User: The target is a MIP18 family-like domain-containing protein.

Target sequence: MAFPTSEEILEKLKAIYDPEIPVNIVDLGLIYGVETDEENKKVIVTMTLTAPGCPLAQMIVQMVKETVSQMEGVEDVEVKVTFDPPWNINMISEEGKKILRMYGYDI

Starting nanobody: QLQLVESGGGLVQAGGSLRLSCTASGSTVSMGWFRQGPGKEREFVAYINLGVDIIYYADSVKGRFTISRDNAKNTLYLQMNSLKSEDTAVYYCAAAVGPFSGSGVWGKGTRVTVSS

Modelled complex:
Amino acid sequence: MAFPTSEEILEKLKAIYDPEIPVNIVDLGLIYGVETDEENKKVIVTMTLTAPGCPLAQMIVQMVKETVSQMEGVEDVEVKVTFDPPWNINMISEEGKKILRMYGYDI
Amino acid sequence: QLQLVESGGGLVQAGGSLRLSCTASGSTVSMGWFRQGPGKEREFVAYINLGVDIIYYADSVKGRFTISRDNAKNTLYLQMNSLKSEDTAVYYCAAAVGPFSGSGVWGKGTRVTVSS
Repeated sequence: MAFPTSEEILEKLKAIYDPEIPVNIVDLGLIYGVETDEENKKVIVTMTLTAPGCPLAQMIVQMVKETVSQMEGVEDVEVKVTFDPPWNINMISEEGKKILRMYGYDI
Repeated sequence: QLQLVESGGGLVQAGGSLRLSCTASGSTVSMGWFRQGPGKEREFVAYINLGVDIIYYADSVKGRFTISRDNAKNTLYLQMNSLKSEDTAVYYCAAAVGPFSGSGVWGKGTRVTVSS
């Protein structure tokens, strides 16, 4: 019914987890931006990956596209993958860092 | 080096079922299935994150396919039910070996052909 806000889209993307790191892709800092165009019922997600050329990148991009496409009011989804800036460990949110510390990682 | 060996592919009639297996030679943090049909790009099918115990399915297979794992055998399974001709593909097992490794490992694939 109502077209989602960028915040609602980000919250939905927290259901998607990185295949190597036990943190969702939002708290990992992989989502660089979410743009909405309600007039055209379109969402553009700009994101990165932890390693350029990762063979599992196809999985994450597909999961993002499908997850956003299922949201009510969304008719078109574009996922842009960029490595500018390159992802780095400081992009992990404080919540993501807390999760990694709970799994025993020195962060 | 981590190796993944798939098995269980074959010829099956539409509406039928098939179970794929993928045995890993070492520890993994997540595993999943991908497939590549004729003239199509490789696509995600199903994935399990072993660290957070979360399972995700592609929309095209939800309700028909079930992913599972036998930890004692280090083996990932894909139970495929209600098969359709569009499920015809080479199915690849994939795994991640650890955080921040930056790479995945692929199996060689197993062919599934669904006849009408």

Model: All structures and binding changes here are computed predictions, not laboratory measurements.

User: Numbering sequentially along each chain, what does the nanobody swap G104E do?

Model: Gly104 only grazes the target's Pro55, and predicted binding is unchanged by the swap. The glutamate rests against target Leu56, while the binder's Val29 and Ser30 lose packing, perhaps cancelling any gain. The starting design stays the baseline.

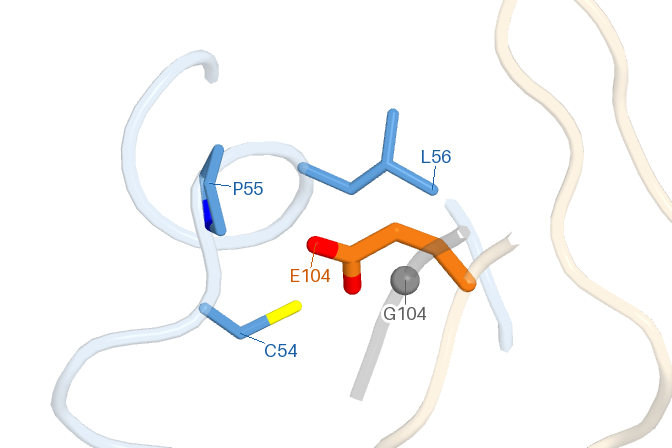
G104E, with the old side chain gray, the new one orange, and target Cys54, Pro55 and Leu56 blue. Here and below, any dashes link polar atoms that lie close in one sampled model; the description keeps to bonds found in a majority of the models.

User: What about Y47R?

Model: Tyr47 lies against the target's Pro19 and Met59. The variant is predicted to bind far more weakly, and it has no reliable pose. A charged side chain probably suits this nonpolar patch poorly.

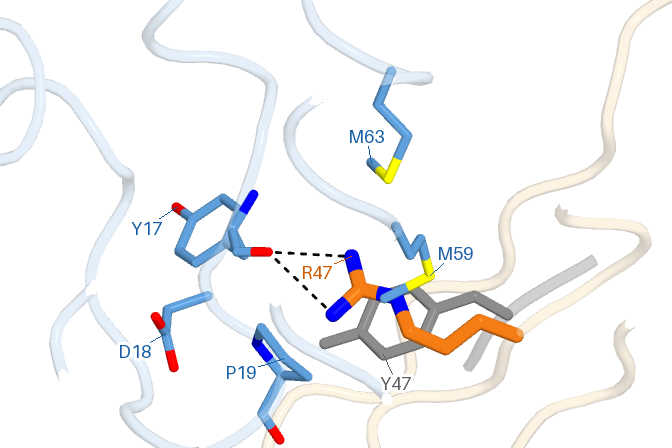
Y47R beside target Pro19, Met59 and Met63.

User: And V29Y, Y56R and F100S together?

Model: On the target, Val29 touches Glu20, Tyr56 touches Met63, and Phe100 meets Ile21, Trp87 and Ile89. Predicted affinity is lower. The binder's placement is uncertain; losing aromatic packing could be the cause, but no single swap can be blamed.

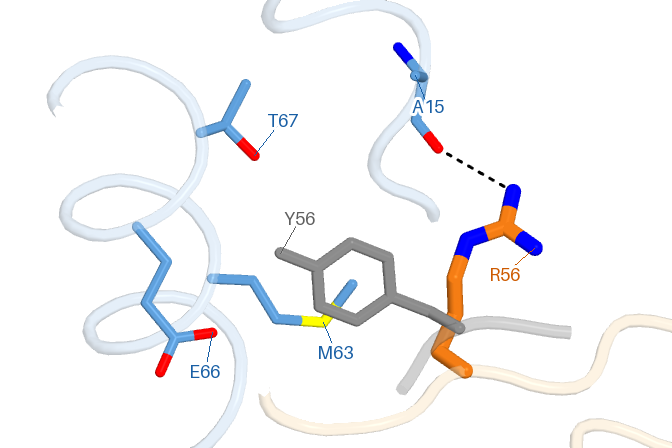
Y56R near target Ala15, Met63 and Glu66.

User: How does V52Y fare?

Model: Val52 sits against target Tyr17 and Pro22. The variant scores level with the baseline. Its tyrosine keeps only Pro22, and contacts elsewhere are both gained and lost, apparently in balance.

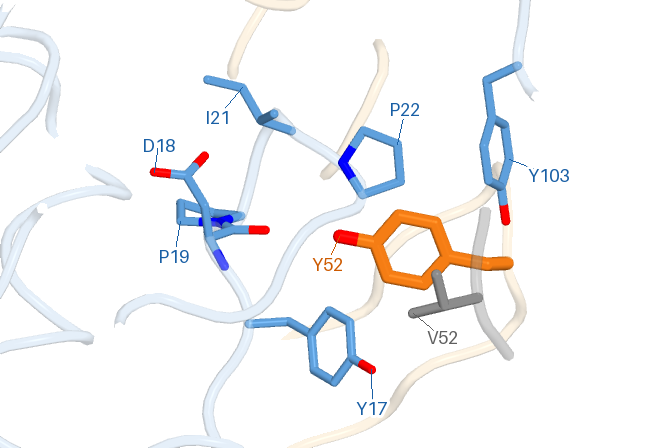
V52Y with target Tyr17, Pro22 and Tyr103.

User: And V52W?

Model: This replaces the same valine on target Tyr17 and Pro22, and predicted affinity is about the same. Tryptophan reaches target Pro22 and Tyr103, while the binder's Asn49 loses its hydrogen bond. The position seems to accept bulk without profiting from it.

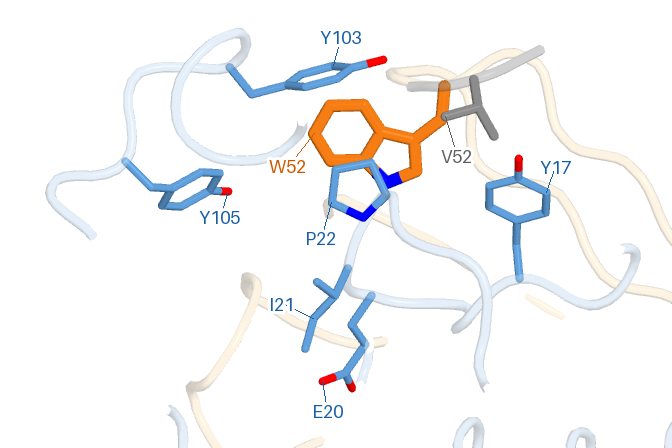
V52W with target Tyr17, Pro22 and Tyr103.

User: What happens with A96R?

Model: Ala96 nestles against the target's Glu20. The swap is predicted to weaken binding greatly, and no dependable pose emerges. Arginine could in principle pair with glutamate, but there may be no room for it here.

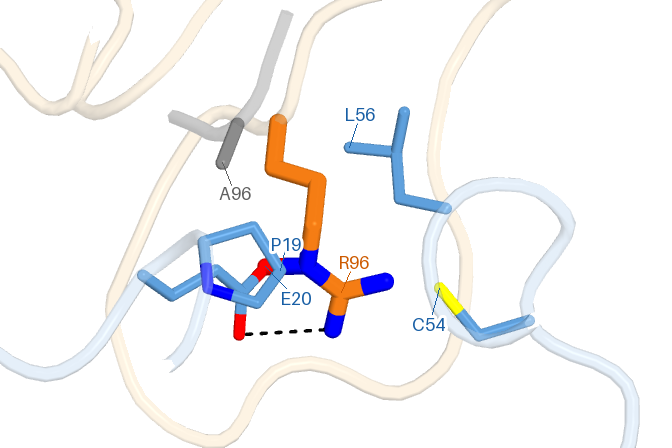
A96R near target Glu20, Cys54 and Leu56.

User: What about Y47L, V52A and G98P?

Model: Tyr47 contacts target Pro19 and Met59, Val52 contacts target Tyr17 and Pro22, and Gly98 brushes target Glu20. Predicted binding is sharply reduced. With no trustworthy pose, lost packing and a loop constrained by proline are only possibilities.

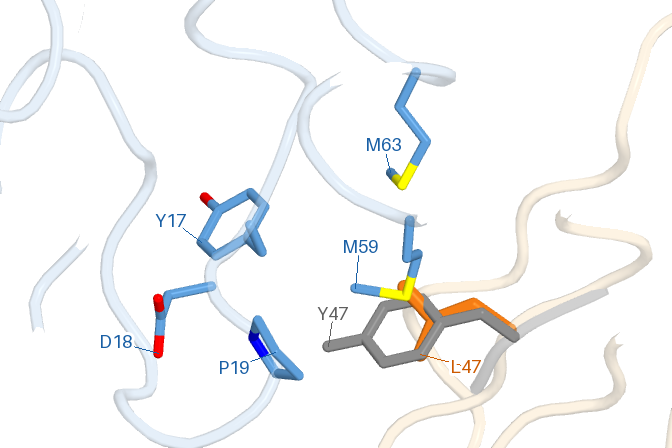
Y47L near target Pro19 and Met59, with the variant overlaid on the baseline pose.

User: And A94R, F100I and G102I?

Model: Ala94 touches target Leu56, Phe100 lies on target Ile21, Trp87 and Ile89, and Gly102 skims target Glu20, Ala51 and Cys54. The variant scores below the baseline and cannot be placed with confidence. Charge beside a leucine, loss of the ring or crowding could each contribute.

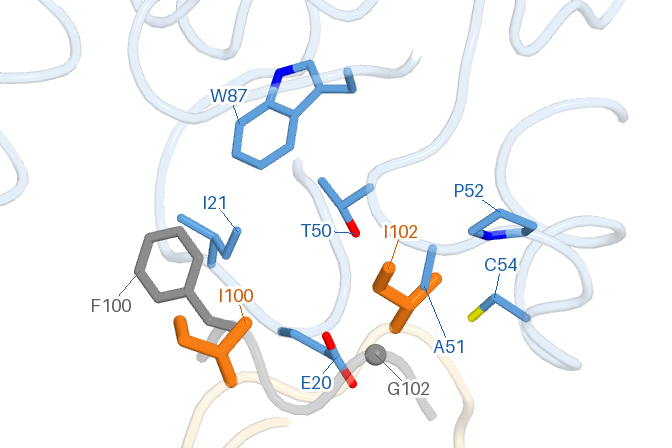
F100I and G102I overlaid on the baseline pose, near target Ile21, Cys54 and Trp87.

User: What does G98E do?

Model: Gly98 makes only glancing contact with target Glu20. Predicted binding is unchanged. The glutamate is just as peripheral, which may explain the tolerance, although the binder's Ser101 loses its hydrogen bond to that target residue.

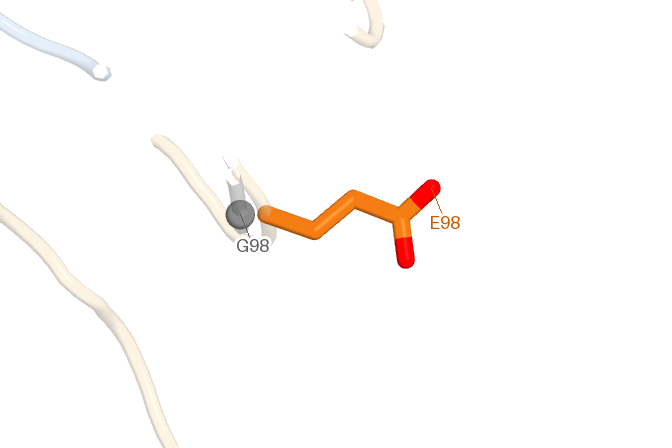
G98E, with no target residue close enough to draw.

User: What about Y47L alone?

Model: In place of the tyrosine on target Pro19 and Met59, leucine is predicted to bind much more tightly, and this variant becomes the baseline. Leu47 keeps the Met59 contact, the binder's Phe34 loses it, and binder Pro99 gains target Ile21. A smaller nonpolar side chain may let the surfaces settle together, though the contacts hardly explain so large a gain. The earlier loss with Y47L therefore probably involves V52A, G98P or both.

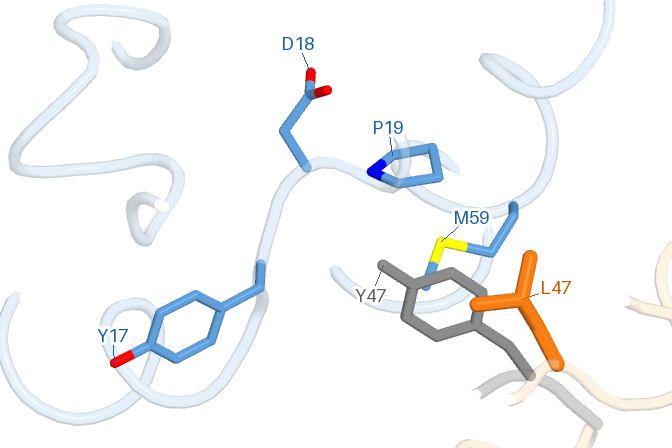
Y47L beside target Pro19 and Met59.

User: How do A96F, P99I and F100L fare on that baseline?

Model: Ala96 touches target Glu20, Pro99 meets target Glu20, Ile21 and Tyr105, and Phe100 meets target Ile21 and Trp87. Predicted affinity is far lower, with no reliable pose. Bulk at 96 and loss of the ring at 100 both recur from earlier setbacks, but neither is isolated here.

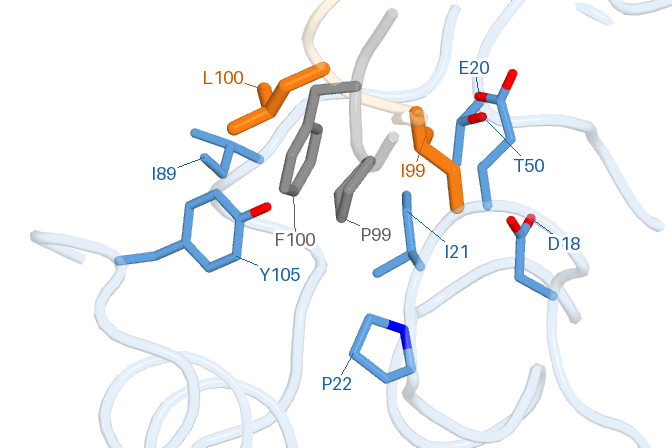
P99I and F100L overlaid on the baseline pose, near target Ile21, Pro22 and Tyr105.

User: And S30T?

Model: Ser30 rests on target Pro19 and hydrogen-bonds to its backbone. The variant scores far below the baseline. Threonine keeps both contacts and adds target Leu56, but the binder's Asn49 switches its hydrogen bond from target Asp18 to Pro19, and binder Phe44 leaves target Met63. The extra methyl group may disturb a close fit.

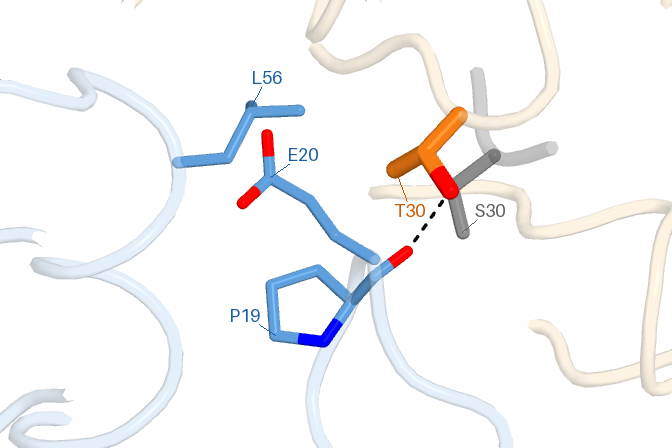
S30T among target Pro19, Glu20 and Leu56.

User: What happens with G104K?

Model: Gly104 lightly touches target Glu20 and Pro55. Lysine is predicted to weaken binding. It forms a salt bridge with Glu20, but the pose shifts and the binder's Ser30 loses its hold on target Pro19. The new ion pair seems to cost more than it brings.

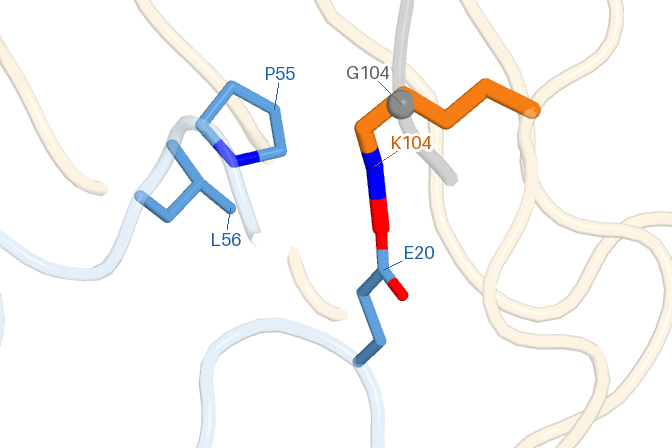
G104K with target Glu20, Pro55 and Leu56.

User: And N49H?

Model: Asn49 hydrogen-bonds to the backbone of target Asp18. Predicted binding is unchanged, so the baseline stays. Histidine preserves that bond, probably the position's main job, and adds contact with target Pro19, while binder Pro99 loses target Ile21.

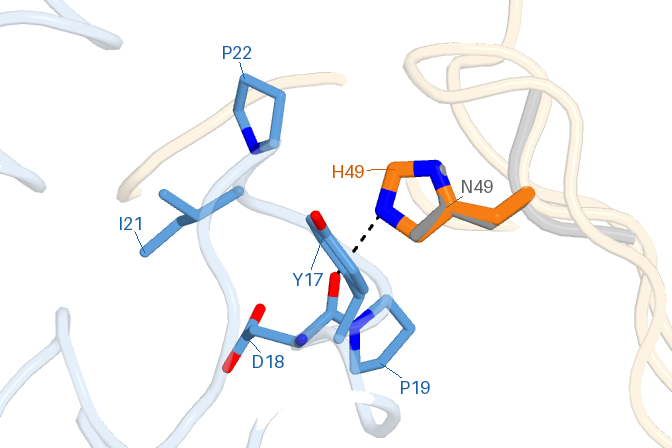
N49H beside target Asp18 and Pro19.

User: What about G51L, P99I and G104E?

Model: Gly51 bonds through its backbone to target Tyr103, Pro99 lies on target Glu20, Ile21 and Tyr105, and Gly104 grazes target Glu20 and Pro55. Predicted binding is improved, and all three swaps join the baseline.

Leu51 keeps the bond and covers target Ile21 and Pro22. Ile99 contacts target Pro22, Tyr103 and Tyr105, with a backbone hydrogen bond to the last. Glu104 leans on target Pro55 and Leu56 and bonds to the latter's backbone. Added nonpolar packing and hydrogen bonds plausibly help, but the credit cannot be divided.

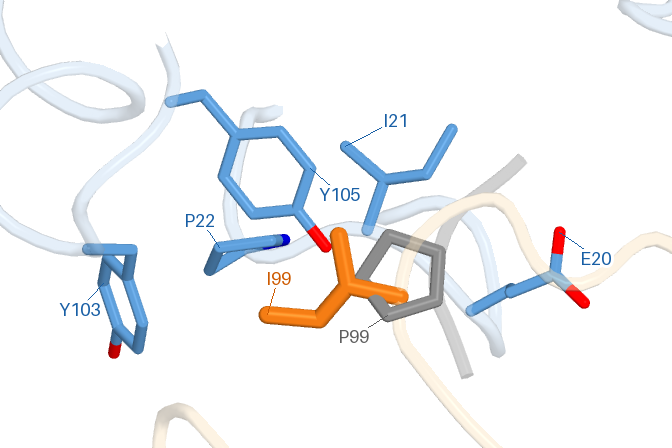
P99I with target Pro22, Tyr103 and Tyr105.

User: What does S103E do?

Model: The binder's Ser103 scarcely reaches target Glu20. Predicted affinity is higher with the swap, which is carried forward. The glutamate's contact is equally faint, so the contacts do not explain the gain.

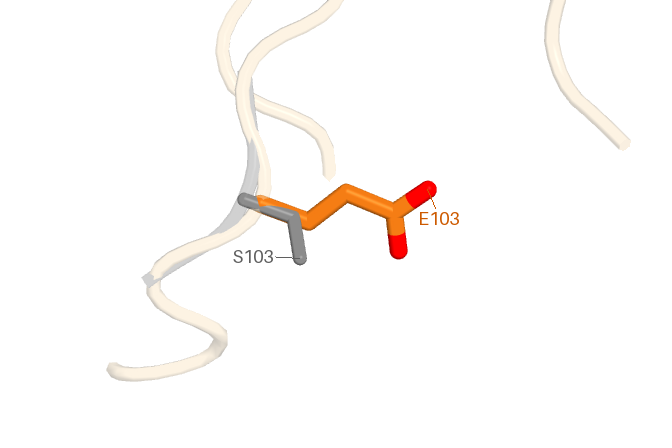
S103E, with no target residue near enough to show.

User: And S30F, N49Y and I99G?

Model: Ser30 and Asn49 bond to the target backbone at Pro19 and Asp18, respectively, and Ile99 engages target Pro22, Tyr103 and Tyr105. The variant is predicted to bind much more weakly. Phe30 spreads over target Pro19, Leu56 and Met59 but loses the hydrogen bond, Tyr49 bonds to the backbone of target Tyr17 instead, and Gly99 is left with only faint contacts. The added rings apparently fail to make up for these losses.

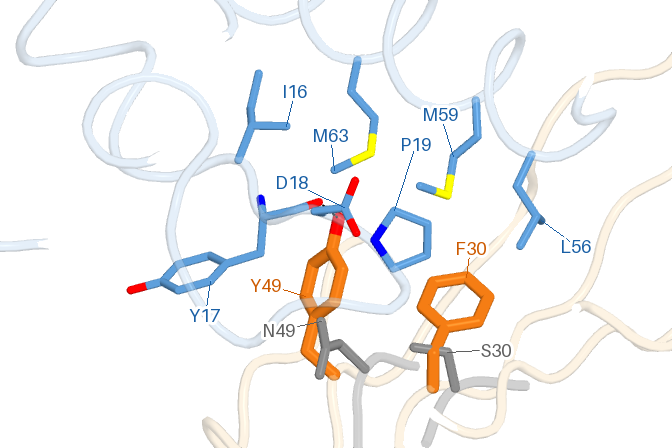
N49Y and S30F near target Tyr17, Pro19, Leu56 and Met59.

User: Which design comes out best, and what does this target want?

Model: The design with Y47L, G51L, P99I, S103E and G104E is predicted to bind far more tightly than the start, with a confidently modelled interface.

Its sequence: QLQLVESGGGLVQAGGSLRLSCTASGSTVSMGWFRQGPGKEREFVALINLLVDIIYYADSVKGRFTISRDNAKNTLYLQMNSLKSEDTAVYYCAAAVGIFSGEEVWGKGTRVTVSS

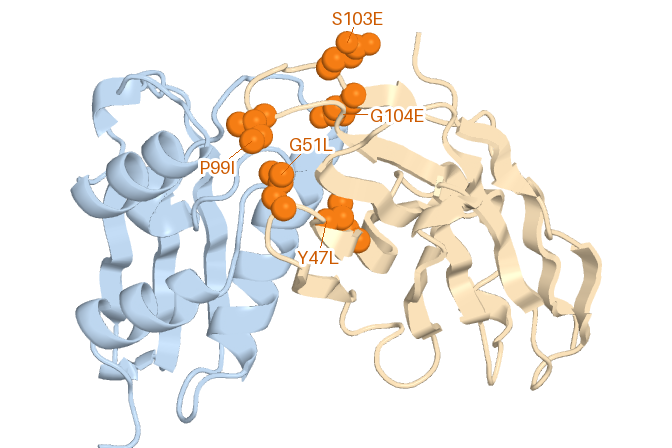
The final complex, with the target pale blue, the binder pale orange and the changed side chains as orange spheres.

The predictions favor nonpolar cover over two target patches. The binder's Phe34, Phe44, Leu47 and Tyr56 cover the helical stretch bearing target Leu56, Met59 and Met63, with leucine preferred to tyrosine or arginine at 47. The binder's Leu51, Ile99 and Phe100 cover target Ile21, Pro22 and nearby aromatic residues. Every variant replacing Phe100 scores below its baseline, though always alongside other swaps.

Along the target loop from Asp18 to Glu20, the predictions favor a close fit: serine at binder position 30, a hydrogen-bonding asparagine or histidine at 49, and a small alanine at 96. Glutamate is favored at binder position 103 and accepted at 104, while 52 tolerates aromatic rings.

They argue against enlarging Ser30 or Ala96, and against positive charge at 47, 96 or 104, even where target Glu20 offers a salt bridge.